Side-chain swaps in a minibinder against an Odoribacter protein

The target is a bacterial transcriptional activator domain-containing protein from Odoribacter.

Target sequence: MRKEIQEWIEKGNRTEAVRLLEEWVGKHPADEEEWLLLGELLYADGKMTEALNKFNTVLRLNPDHRKAANYVVMINNILGYYCKDMFNP

Starting binder sequence: SIMLRPIVAAVKKMTLPEVKKHRDAVQDRIIELVRNGAKTEEDREELKLLIQLFPHVLDRIEELEAQQ

All structures and binding effects here are computed predictions, not measurements.

Variant 1. Q: Would V34Q make the starting binder, our first template, better? A: Probably not; predicted binding is weaker. Val34, on binder helix 2, rests against the target's Ile78 and Tyr82 and makes a backbone hydrogen bond to Tyr82. The glutamine variant cannot be placed reliably on the target, so its contacts offer no explanation. The template stays.

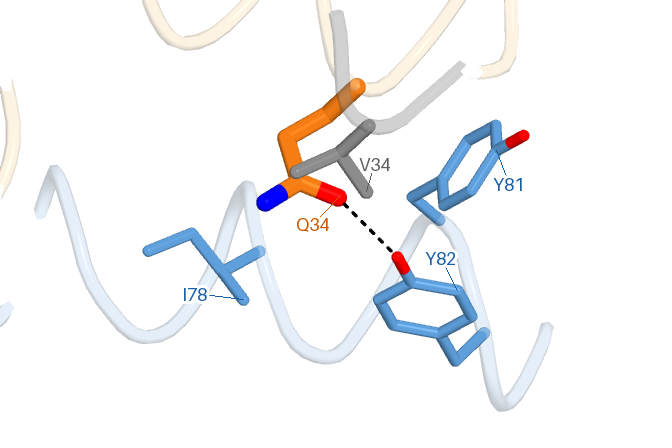
V34Q, with the old side chain in gray, the new one in orange, and target residues Ile78, Tyr81 and Tyr82 in blue. The close-ups each come from a single predicted structure, whose polar contacts are dashed; the text follows the consensus of the predictions, so the two can differ.

Variant 2. Q: True or false: I31A with L50Y weakens binding. A: False, predicted binding is stronger. On binder helix 2, Ile31 lies against the target's Asn77, which the smaller Ala31 only grazes. Position 50, on helix 3, has no lasting target contact as either residue. Nearby contacts rearrange: binder Ala38 replaces Arg35 against the target's Tyr81, and binder Ile30 shifts from the target's Ile78 to Asn77. Neither swap can be credited alone, and both enter the template.

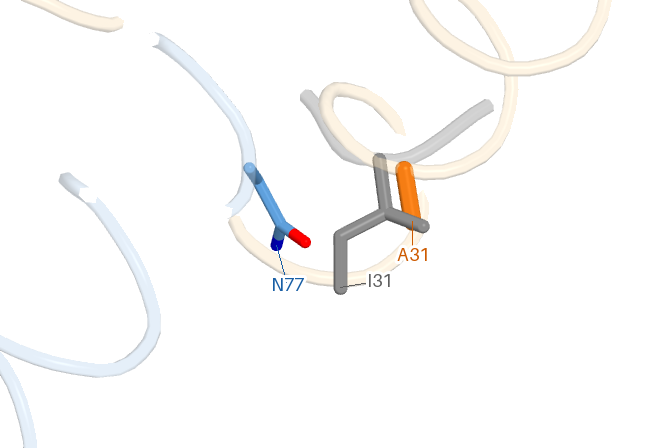
I31A beside target Asn77, with the old binder laid onto the new pose.

Variant 3. Q: What's the binding outcome of I7A? A: A predicted improvement. Position 7, on binder helix 1, makes no consistent target contact before or after. Elsewhere, binder Ile30 and Val34 lose contacts with the target's Asn77 and Lys84, respectively, which leaves the gain unexplained. Ala7 is carried forward.

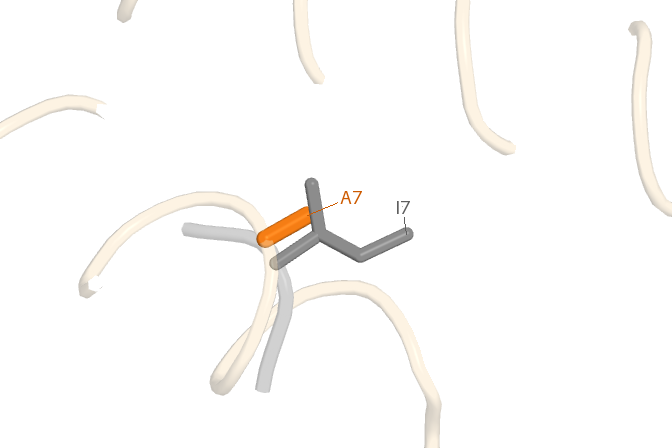
I7A, with no target residue close enough to be drawn.

Variant 4. Q: Does P55F strengthen binding? A: No, modelled binding gets far weaker. Pro55, on binder helix 3, nestles against the target's Tyr43 and Tyr71, while the phenylalanine variant finds no reliable placement. A plausible inference is that this spot suits proline's compact ring and has little room for more. Pro55 stays.

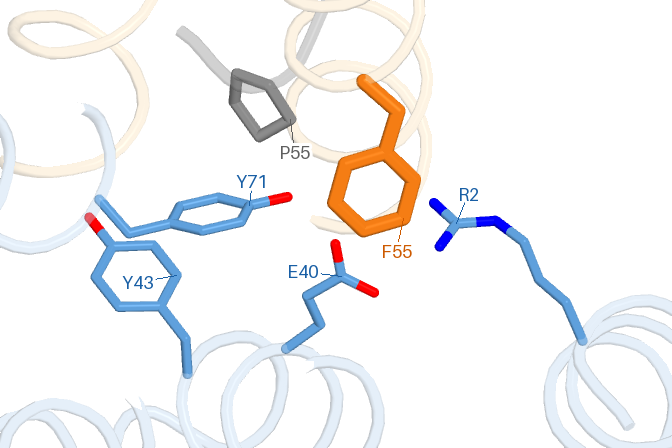
P55F among target residues Arg2, Glu40, Tyr43 and Tyr71.

Variant 5. Q: Is Q27T with P55S expected to enhance or reduce affinity? A: It is expected to reduce it. On binder helix 2, Gln27 only skims the target, whereas Thr27 leans on its Met74. Binder Ser55 hydrogen-bonds to the target's Tyr71 but gives up proline's packing against both tyrosines. That loss may outweigh the new contacts, though the two swaps cannot be separated here. Neither is kept.

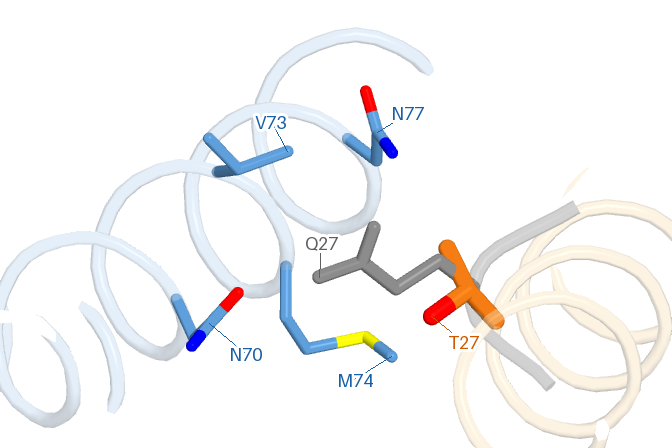
Q27T near target residues Asn70, Val73, Met74 and Asn77.

Variant 6. Q: Would F54L make the binder better? A: Probably not; the prediction is far worse. Phe54, on binder helix 3, spans the target's Asn70, Tyr71 and Met74, while leucine reaches only Met74. Both side chains are hydrophobic, so the breadth of the aromatic ring seems to be what matters. The template keeps Phe54.

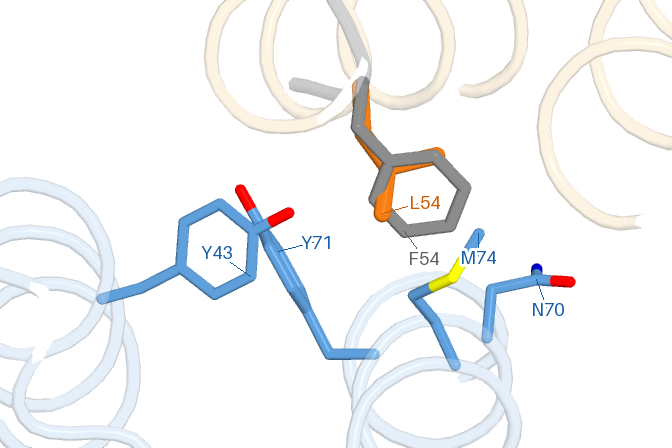
F54L with target residues Tyr43, Asn70, Tyr71 and Met74.

Variant 7. Q: True or false: P55I makes for a weaker binder. A: True, it is predicted to be much weaker. Binder Pro55 fits against the target's Tyr43 and Tyr71, but with isoleucine the modelled complex becomes uncertain. Taken with the other swaps here, this suggests that proline's particular shape or backbone constraint counts for more than a greasy side chain. The template is unchanged.

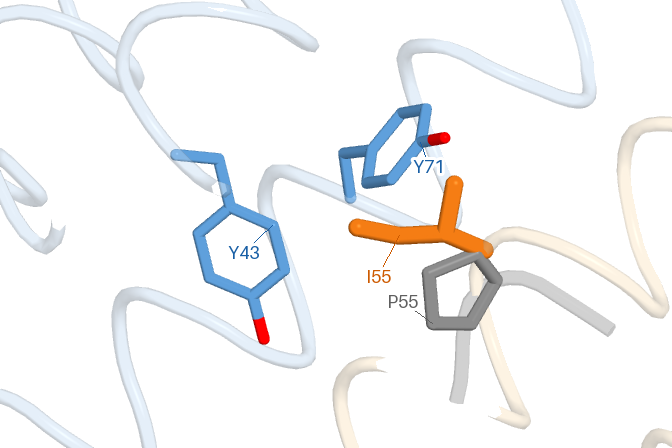
P55I beside target residues Tyr43 and Tyr71.

Variant 8. Q: What's the binding outcome of E65L? A: A large predicted improvement. Glu65, on binder helix 3, forms a salt bridge with the target's Arg66. Leucine instead lies against that arginine, whose side chain has a sizeable nonpolar stretch. Meanwhile, binder Glu62 moves its salt bridge from the target's Lys67 to Arg66 and settles against Lys67. The gain may come from giving Arg66 both nonpolar cover and a charged partner. Leu65 joins the template.

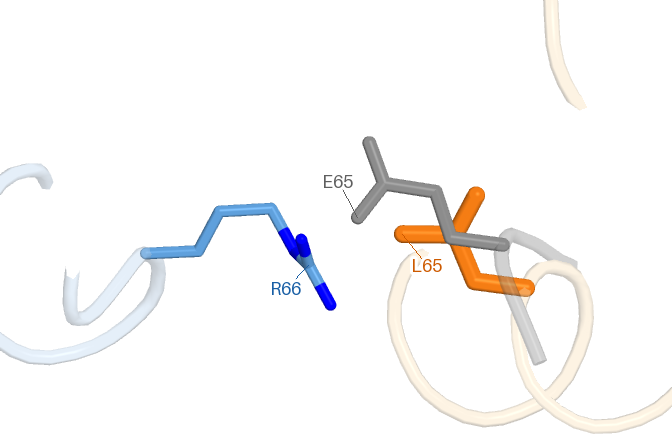
E65L next to target Arg66.

Variant 9. Q: Does E62Q strengthen binding? A: No, computed binding drops sharply. Glu62, on binder helix 3, pairs with the target's Arg66 and rests on its Lys67. Glutamine, similar in size but neutral, loses the salt bridge and only brushes Lys67. Binder Gln27 also loses contacts with the target's Val73 and Asn77. Negative charge appears important beside this basic patch, and Glu62 stays.

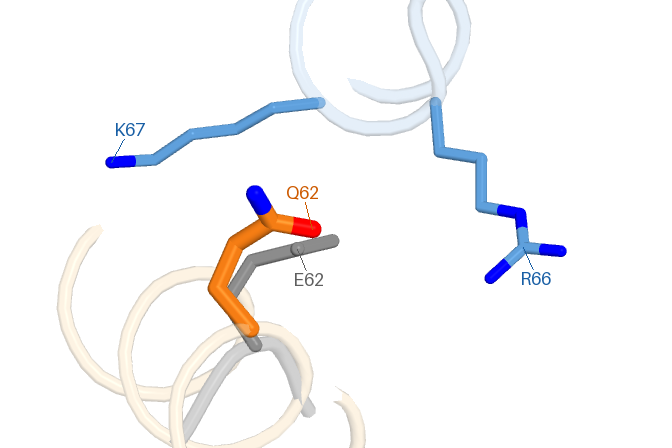
E62Q with target residues Arg66 and Lys67.

Variant 10. Q: Is I51A expected to enhance or reduce affinity? A: A reduction is expected. Ile51, on binder helix 3, touches the target's Tyr43 and Ile78. Alanine keeps the backbone hydrogen bond to Tyr43 but loses both packing contacts, presumably because it is too short. Binder Gln27 loses its hold on the target as well. The template retains Ile51.

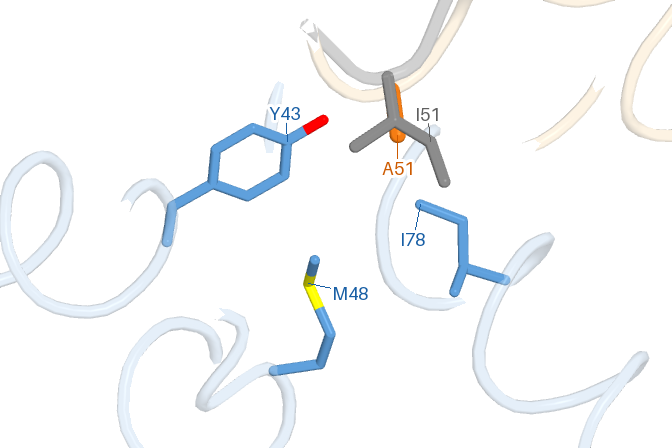
I51A among target residues Tyr43, Met48 and Ile78.

Variant 11. Q: Would I30V make the binder better? A: Probably, yes; predicted binding improves. Ile30, on binder helix 2, meets the target's Met74 and Asn77. Valine keeps both contacts and adds the target's Ile78. It has the same branching with one carbon fewer, which may allow a closer fit against this largely nonpolar surface. Val30 enters the template.

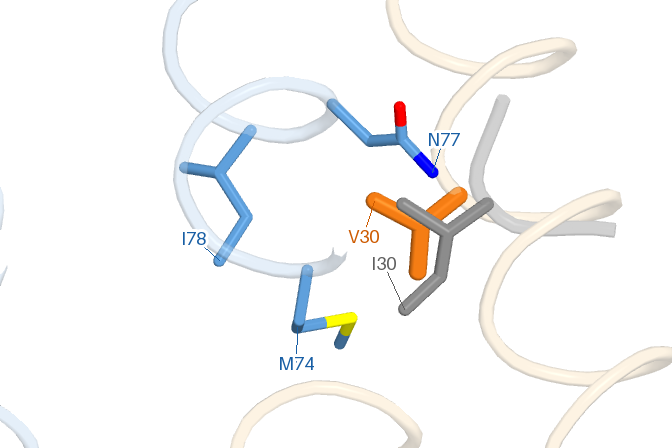
I30V with target residues Met74, Asn77 and Ile78.

Variant 12. Q: True or false: R35L weakens binding. A: False; predicted binding barely shifts. Arg35, on binder helix 2, has no persistent target contact in this template, while leucine reaches the target's Tyr82. Leucine is a reasonable partner for an aromatic ring, but this contact apparently adds little. Arg35 stays.

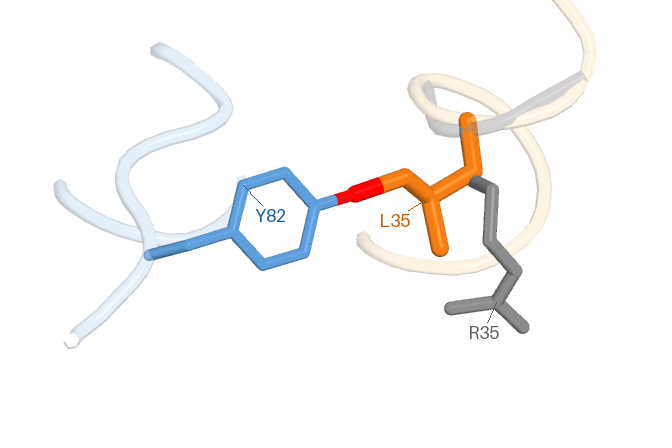
R35L beside target Tyr82.

Variant 13. Q: What's the binding outcome of E62D with L65I? A: No meaningful shift is predicted. On binder helix 3, the shorter Asp62 forms a salt bridge with the target's Lys67 instead of Arg66, and Ile65 hardly reaches Arg66, where leucine sat closely. Keeping an acid at position 62 may help preserve the outcome, although the paired swaps hide their separate effects. Neither is carried forward.

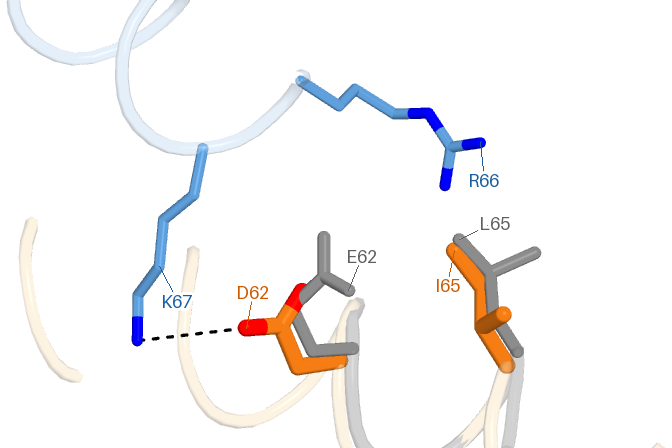
E62D and L65I with target residues Arg66 and Lys67.

Variant 14. Q: Does L58V strengthen binding? A: No, modelled binding stays about the same. At position 58 on binder helix 3, both residues contact the target's Lys67, Asn70 and Tyr71. The smaller hydrophobic side chain seems sufficient, even though binder Glu62 stops touching Lys67. The template keeps Leu58.

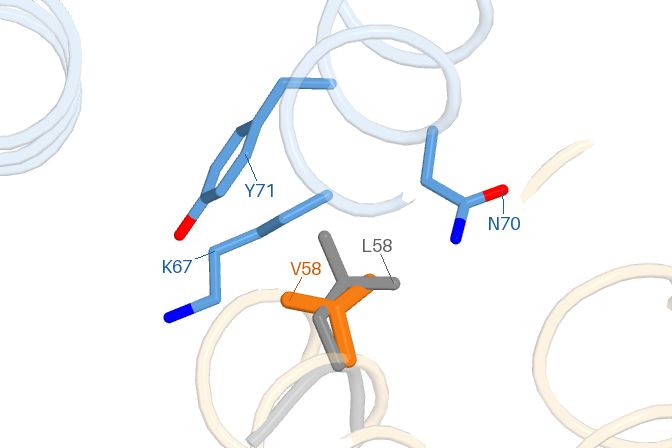
L58V against target residues Lys67, Asn70 and Tyr71.

Variant 15. Q: On the current template, is V34Q expected to enhance or reduce affinity? A: It is expected to do neither. Binder Val34 now touches only the target's Ile78. Glutamine keeps that contact and adds a hydrogen bond to Ile78's backbone, which may merely repay the cost of shedding water. The same swap hurt the starting binder, so its effect seems to depend on the surrounding design. Val34 stays.

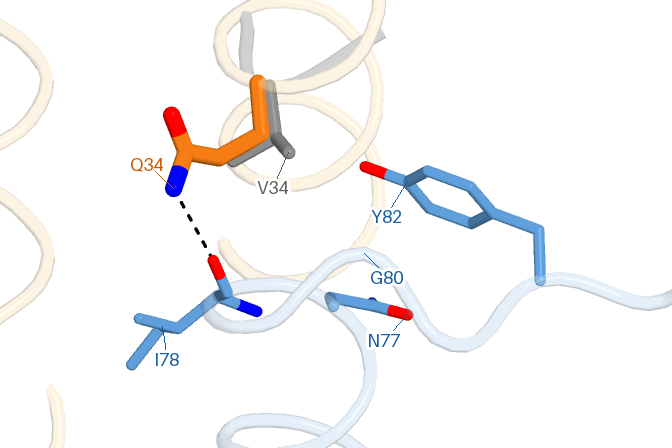
V34Q near target residues Asn77, Ile78, Gly80 and Tyr82.

Variant 16. Q: Would A31P with V34Q make the binder better? A: Probably not; predicted binding looks unchanged. On binder helix 2, Pro31 keeps alanine's contact with the target's Asn77 and adds Tyr82. Binder Gln34 trades valine's packing against the target's Ile78 for a hydrogen bond to its backbone. Gains and losses may cancel, and neither swap is kept.

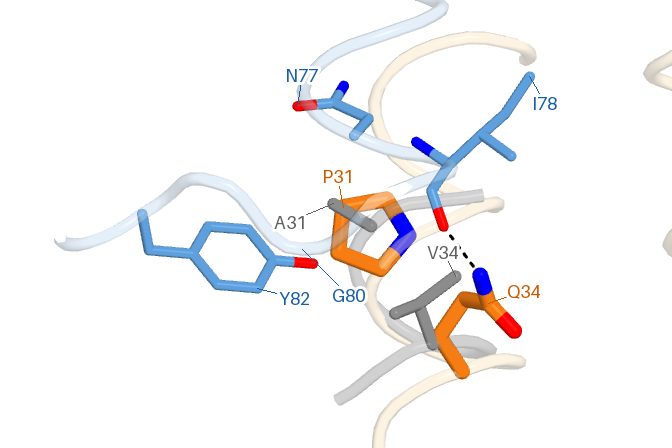
A31P and V34Q with target residues Asn77, Ile78, Gly80 and Tyr82.

The best design is variant 11, which carries I7A, I30V, I31A, L50Y and E65L. It is predicted to bind far better than the start, with a confidently modelled interface.

Final binder sequence: SIMLRPAVAAVKKMTLPEVKKHRDAVQDRVAELVRNGAKTEEDREELKLYIQLFPHVLDRIEELLAQQ

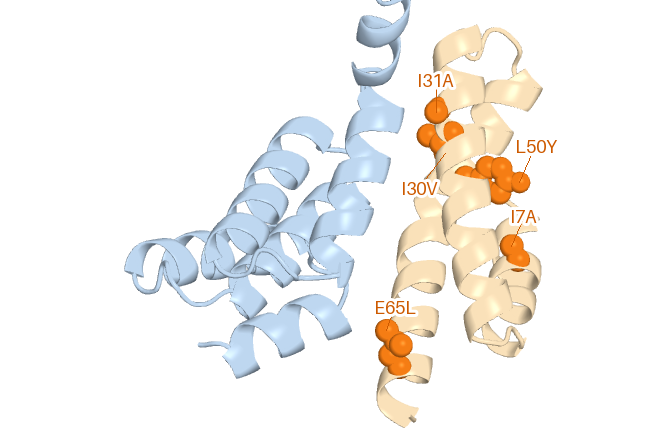
The final complex, with the target in pale blue, the binder in pale orange, and side chains that differ from the start as orange spheres.

So what does this target want? The predictions favor a closely fitted nonpolar face on binder helix 3: isoleucine at 51, proline at 55, an aromatic ring at 54, and leucine or valine at 58. Together these cover the target's Tyr43, Tyr71, Met74 and their neighbors. Beside the target's Arg66 and Lys67, they favor an acid at binder position 62 and leucine at 65. On helix 2, they favor valine at 30, with Ala31 and Val34 alongside, facing the target's Met74, Asn77 and Ile78. Binder Gln27 supplies hydrogen bonds nearby.

The same predictions argue against replacing Pro55 with something bulkier, trimming Ile51 or Phe54, or neutralizing Glu62. Extra contacts from binder positions 31, 34 and 35 bring the final design no clear predicted gain.